Designing a minibinder against an archaeal DUF192 protein

A phenylalanine on a loop, flanked by other aromatic rings, marked the middle of this binding site. The target was a DUF192 domain-containing protein from Archaeoglobales, possibly a single domain of it, and the binder was a 74-residue, three-helix miniprotein. All structures here were modelled, and every statement about binding is a prediction drawn from them rather than a measurement.

Target sequence: MKVFREDGSVLIEELVLARGFRRYIGLMFRLKMPYEGLLLSMEGTEFIHSFFVFFPFKAIFLDDDFRVVETCIMKPFTVKRVKADWVLETSPEKVVKKGETLVIR

Starting binder: QKLSKELEKLIRKLLKLAKKIAKDIKKNGDPDDSKLFKEFIKLFPELFSRDFDPELQADFMKDFYNENKEELLQ

Predicted starting complex, target first:
């Protein structure tokens, strides 16, 4: 499963969808970013956290149509309040434009 | 601000588990099936129940991380 930018270029070659208990741990306890991209549903919550995450990562917040509403760099043991339907967690060097619609296929 | 006593107990329990899990990961790799990890995911959601203040919780846990990160990351 891949993530494409609005212009059709590839953002993520290998996307992991967080399901089951992996939805709870996400990036916890790892020494470095273990995924090219991890997609989590926010399920109505209005924040994400990096509790027990030991490295910085980029959070790309998406609405229900996969439009980028906000991005930020998350440091270990911090919280980010945001209204979004999804969060794509990836390496800090990935770049997207606020307002562009990502395509996941 | 001040965390409730129940929330402080929960956070301290989770931090103790996290220390053990971090050591287990260094030895065995991926934690997905560990008993310690299963105990952690059972308790972790309770952080978000009563008296929830994520910024205060983060500040409390960050101090523990900073005081223990050499042991946690070695």
């Amino acid at each position: 499963m891949k993530v494409f930018r609005e212009d059709g270029s590839v953002l993520i070659e290998e996307l992991v969808l967080a399901r089951g208990f992996r939805r709870y741990i996400g990036l916890m306890f790892r020494l470095k970013m273990p995924y090219e991209g991890l997609l989590l549903s926010m399920e109505g919550t209005e924040f994400i956290h990096s509790f027990f995450v030991f490295f910085p990562f980029k959070a790309i917040f998406l609405d229900d149509d996969f439009r980028v509403v906000e991005t930020c760099i998350m440091k270990p043991f911090t919280v980010k309040r945001v209204k979004a339907d999804w969060v794509l967690e990836t390496s800090p060097e990935k770049v997207v434009k606020k307002g562009e619609t990502l395509v996941i296929r | 601000q001040k965390l409730s006593k129940e929330l402080e107990k929960l956070i301290r329990k989770l931090l103790k588990l996290a220390k053990k899990i971090a050591k287990d990961i260094k030895k065995n790799g991926d934690p997905d099936d560990s008993k310690l990890f299963k105990e952690f995911i059972k308790l972790f959601p309770e952080l978000f129940s009563r008296d929830f203040d994520p910024e205060l919780q983060a500040d409390f846990m960050k101090d523990f991380y900073n005081e223990n990160k050499e042991e946690l990351l070695q």

That central residue, target Phe52, met binder Leu15 and Ala18 from helix 1, Phe40 and Phe44 from helix 2, and Met61 from helix 3. Target Phe21, Tyr24, Ile25 and Phe29 lay toward one side, and Phe47, Phe51, Phe77 and Arg81 toward the other. Each mutant was compared with the parent, meaning the best design up to that point. All substitutions were in the binder.

The first mutant, A18E+F52I+Y65H, was predicted to impair binding severely. In the parent, Ala18 lay against target Phe52, the binder's own Phe52 against target Phe47, and Tyr65 against target Pro76 and Phe77. The mutant could not be placed reliably. Burying a glutamate beside a ring is costly, though any of the substitutions could have contributed.

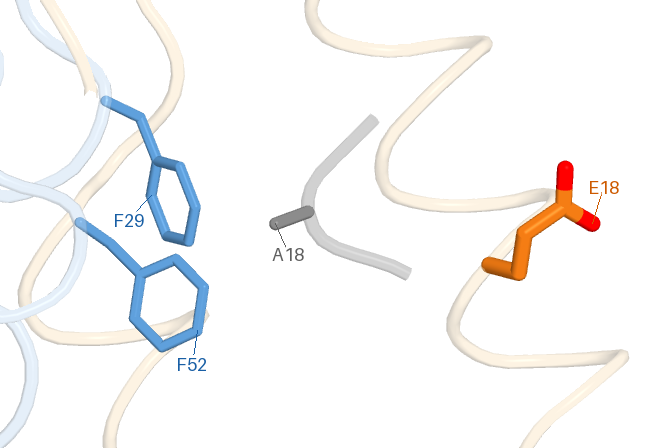
A18E laid onto the parent's pose near target Phe29 and Phe52, with the old side chain gray, the new one orange and target residues blue. Throughout, dashed lines are the polar contacts of just the one model drawn; the text counts only contacts that most of the models share.

With L14D+F48M+F52Y, computed binding fell steeply, and no dependable pose emerged. Binder Leu14 had grazed target Phe52, while binder Phe48 and Phe52 had both rested on target Phe47, with Phe48 also reaching target His49. Losing a ring while adding a charge and a hydroxyl plausibly suited this oily surface poorly.

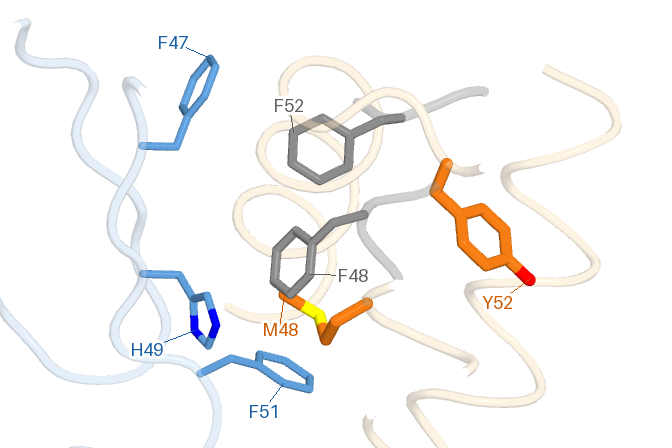
F48M+F52Y beside target Phe47, His49 and Phe51.

I21L+F52I+E55A was predicted to impair binding. It altered binder contacts with target Phe29 and Phe47 and removed the carboxylate through which Glu55 formed a salt bridge to target Arg81. Its placement was uncertain, so these effects could not be separated.

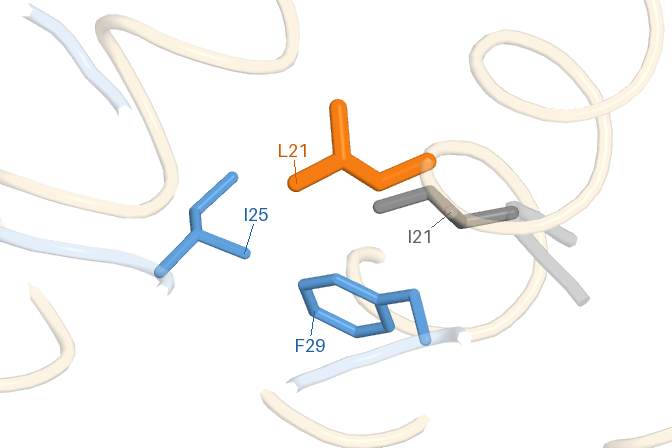
I21L near target Ile25 and Phe29.

Computed binding went far down for D30K+F40Y, which also lacked a trustworthy pose. Binder Asp30 had only brushed target Arg22, whereas Phe40 had nestled among target Met28, Phe29 and Phe52. A buried hydroxyl without a partner, or a lysine near the arginine, could have been responsible.

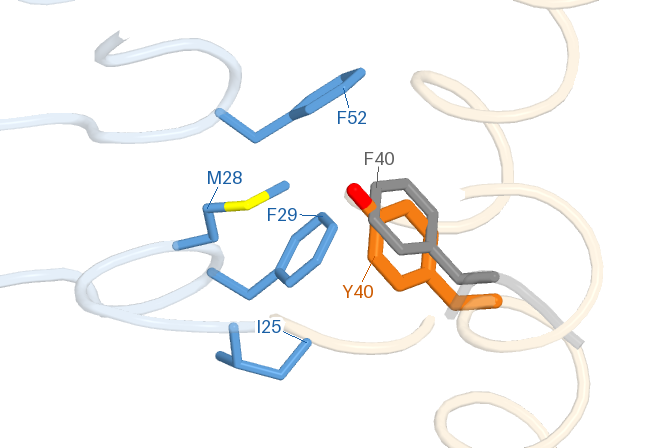
F40Y among target Ile25, Met28, Phe29 and Phe52.

P45F alone was predicted to impair binding. Binder Pro45, in helix 2, had sat against target Tyr24, and the mutant found no convincing position. Perhaps the larger ring did not fit, or the proline helped shape the helix.

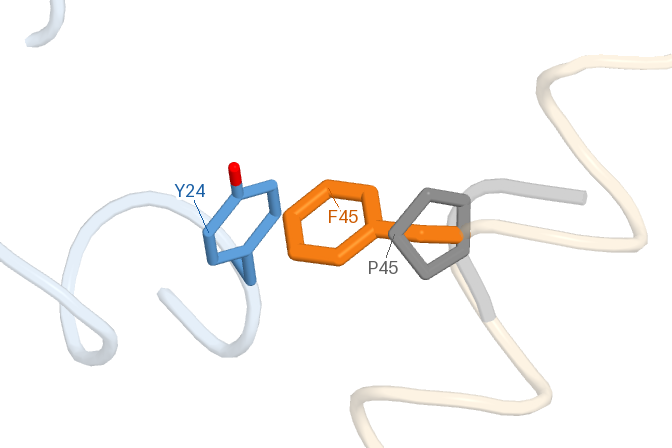
P45F laid onto the parent's pose beside target Tyr24.

For F40R+K62E, the prediction was a large loss of binding, with no reliable complex. Binder Lys62 had scarcely reached target Phe77, so the likelier cause was the arginine, a charge placed where Phe40 had filled a hydrophobic hollow.

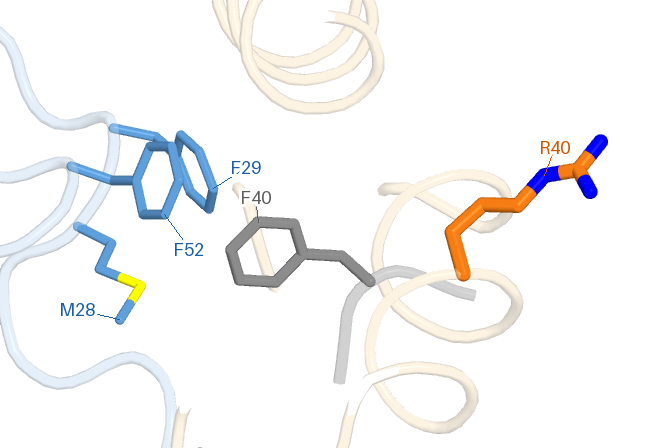
F40R laid onto the parent's pose among target Met28, Phe29 and Phe52.

I21V+I25V was predicted to improve binding and became the parent. Both helix 1 isoleucines had pressed on target Phe29; Val21 kept that contact, while Val25 barely made it. Binder Ala18 now reached target Phe29 and Pro31 met target Arg30, although Phe40 lost target Met28 and Phe48 lost target Phe47. Trimming the side chains may have let the helix settle more comfortably.

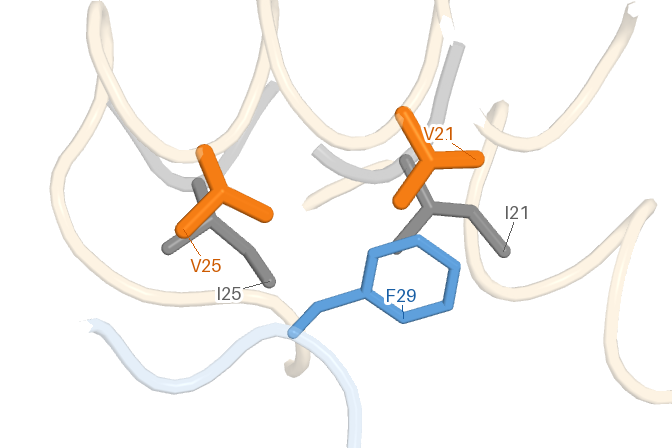
I21V+I25V around target Phe29.

Computed binding went up with A22L, which was carried forward. Binder Ala22, in helix 1, had hardly touched target Phe29, but leucine reached both that ring and target Phe54, and binder Val25 gained a contact with target Leu31. The longer nonpolar side chain apparently filled unused space between the rings.

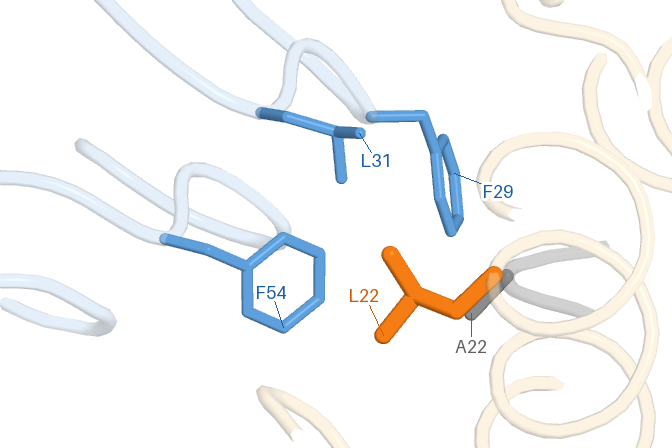
A22L with target Phe29, Leu31 and Phe54.

L47Y+Y65T was predicted to impair binding greatly. Binder Leu47 had skimmed target Phe51, and the tyrosine found no lasting partner. In helix 3, Tyr65 had covered target Phe54, Pro76 and Phe77, whereas threonine kept only Phe77, and nearby contacts rearranged. Either substitution might have disturbed the fit.

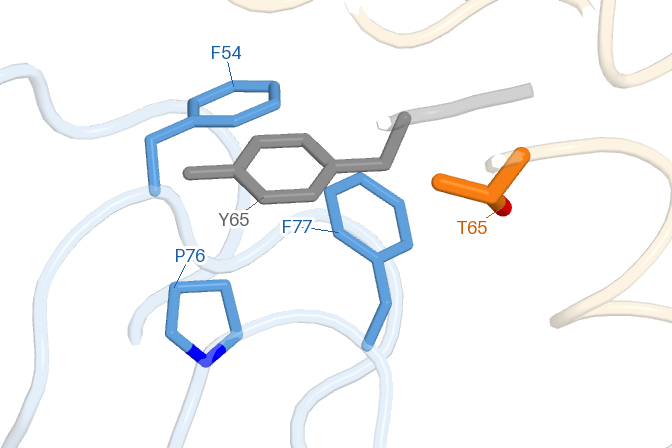
Y65T facing target Phe54, Pro76 and Phe77.

L14F sent computed binding sharply down. The new ring in helix 1 made fuller contact with target Phe52 than leucine had, while binder Phe48 lost target His49. These contacts hardly explained so large a fall; the extra bulk may have strained the surrounding packing.

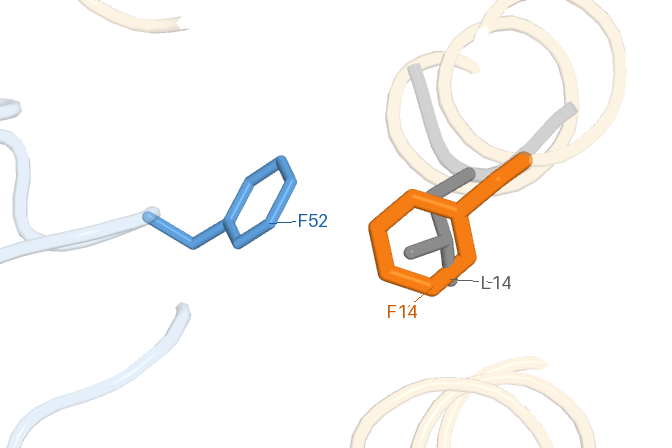
L14F next to target Phe52.

Computed binding declined with L22I+F52N+A58S. Binder Ile22 retained target Phe29 and Phe54, but Asn52 let go of target Phe47, and Ser58 only grazed target Phe51, where alanine had sat snugly. The two polar replacements seemed the likelier culprits.

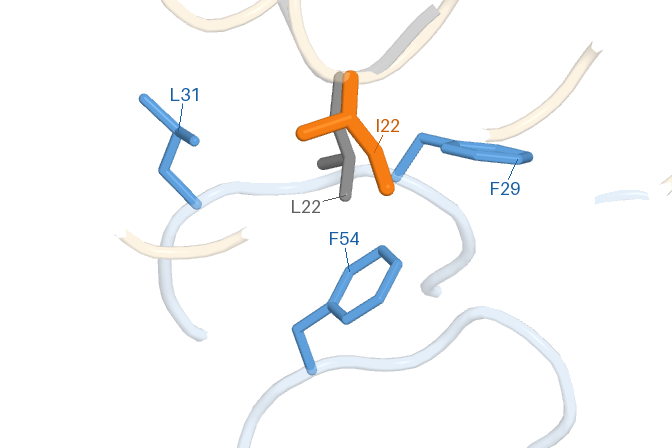
L22I with target Phe29, Leu31 and Phe54.

V21L+K26E+F40M was predicted to weaken binding considerably. The pose shifted: binder Leu21 met target Phe21 instead of Phe29, Glu26 lost lysine's faint contact with target Leu31, and Met40 held target Phe29 but not Phe52. Binder Phe44 also left target His49 and Phe51. New contacts elsewhere apparently did not compensate.

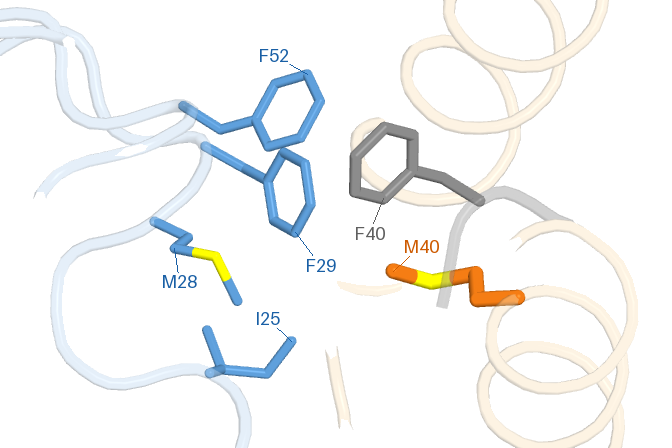
F40M among target Ile25, Met28, Phe29 and Phe52.

L22M+Q57A+Y65D left computed binding about unchanged, and the parent was kept. Binder Met22 covered the same target rings as leucine, and Ala57 skimmed target Phe51 as glutamine had. Asp65 gave up all of the tyrosine's contacts. Unless the other substitutions compensated, that ring was dispensable, which cautions against blaming Y65T alone for the earlier loss.

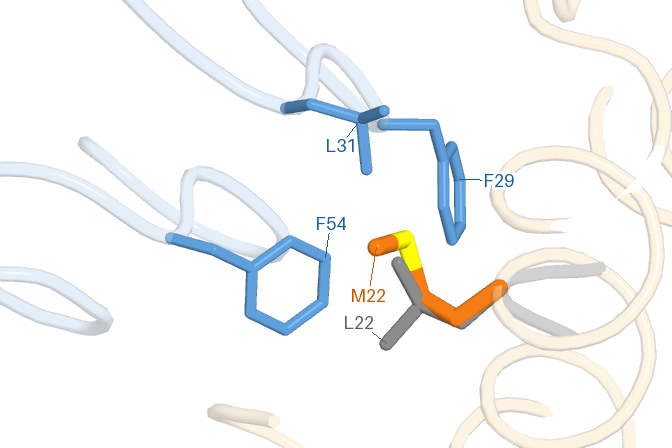
L22M with target Phe29, Leu31 and Phe54.

I41V+E55N+K62N was predicted to impair binding. Binder Val41 still met target Phe21 and Ile25, and position 62 remained marginal near target Phe77. The clearest change was that neutral Asn55 lost the salt bridge to target Arg81, suggesting that the charge pair was useful.

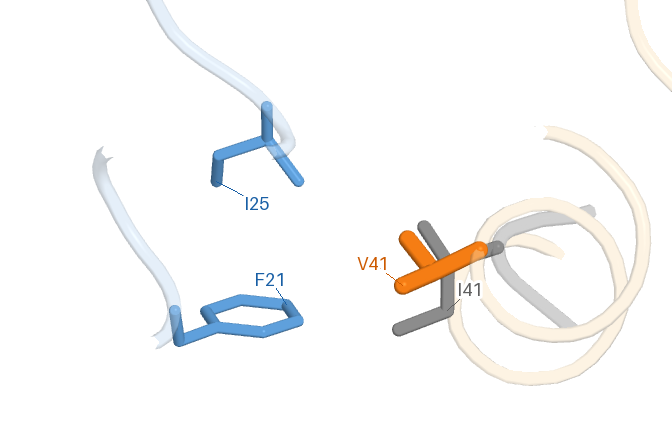
I41V beside target Phe21 and Ile25.

A18G made little difference to computed binding and was not kept. Without the methyl group, binder position 18 only brushed target Phe29 and Phe52, while binder Phe40 regained target Met28. A very small residue seemed sufficient here.

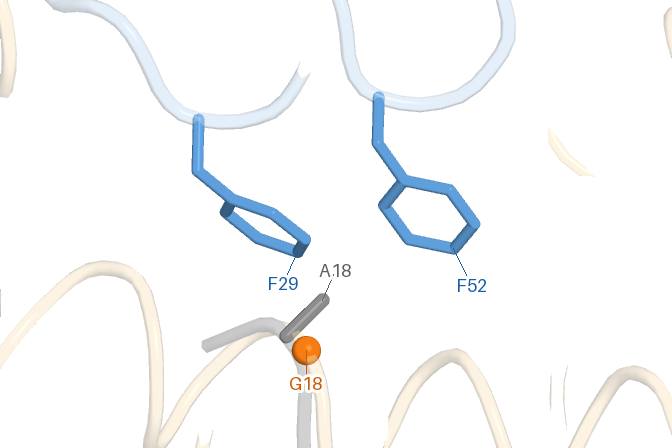
A18G near target Phe29 and Phe52.

With D32Y+Q57I+L72F, computed binding went up, and this mutant became the parent. Binder Tyr32, in a loop, lay against target Phe21 and Ile25, which aspartate had barely reached. In helix 3, Ile57 turned a glancing contact with target Phe51 into a firm one, and Phe72 engaged target Phe54, which leucine had not held steadily. Each covered more nonpolar surface, so none could be credited alone.

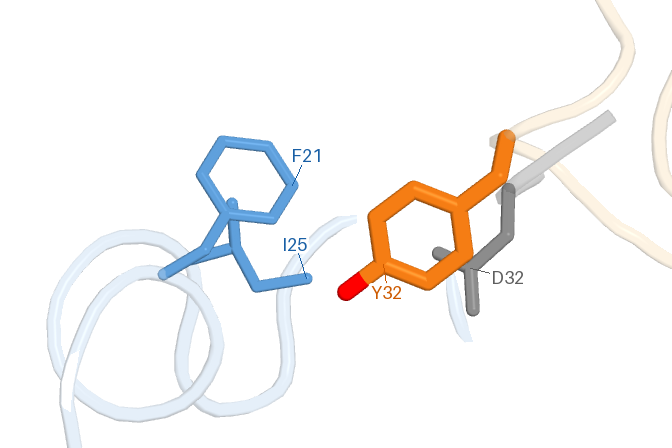
D32Y with target Phe21 and Ile25.

A18E+L22K+P45L was predicted to impair binding drastically, and no credible pose remained. Binder Ala18 had faced target Phe29 and Phe52, Leu22 had rested on target Phe54, and Pro45 had lightly touched target Tyr24. Two charges against aromatic rings were a plausible cause, though replacing the proline may also have mattered.

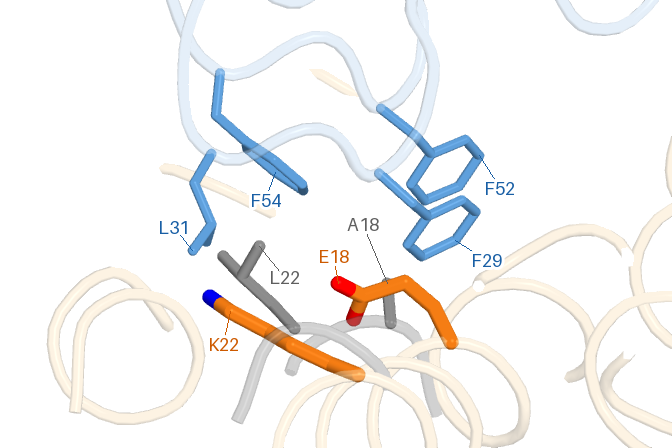
A18E+L22K among target Phe29, Leu31, Phe52 and Phe54.

The best design therefore carried I21V+A22L+I25V+D32Y+Q57I+L72F. It was predicted to bind far better than the starting binder, with a confidently modelled interface.

Final binder: QKLSKELEKLIRKLLKLAKKVLKDVKKNGDPYDSKLFKEFIKLFPELFSRDFDPELIADFMKDFYNENKEEFLQ

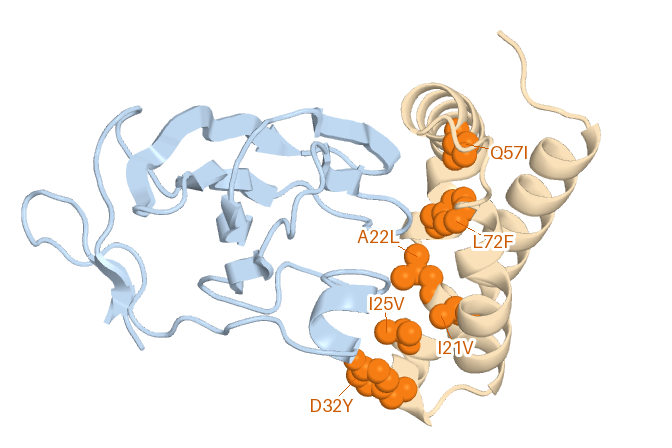
The final complex, with the target pale blue, the binder pale orange and side chains differing from the start as orange spheres.

For this target, the predictions favored a close-fitting hydrophobic face. Around target Phe29 and Phe52, that meant binder Phe40 and Phe44, leucine rather than phenylalanine at 14, a tiny residue at 18, and the valine pair at 21 and 25. Binder position 22 suited leucine, and perhaps methionine, reaching toward target Phe54. The best design also kept Pro45, Phe48 and Phe52 by target Tyr24, His49 and Phe47 respectively, Ala58 and Met61 by target Phe51, and Glu55 paired with target Arg81, although most of these were never changed alone.

At the rim, the predictions favored Tyr32, Ile57 and Phe72 as a group, while binder position 65 appeared more forgiving. They argued against charged or polar groups facing the central rings, removal of the salt bridge, and extra bulk at binder positions 14 and 45.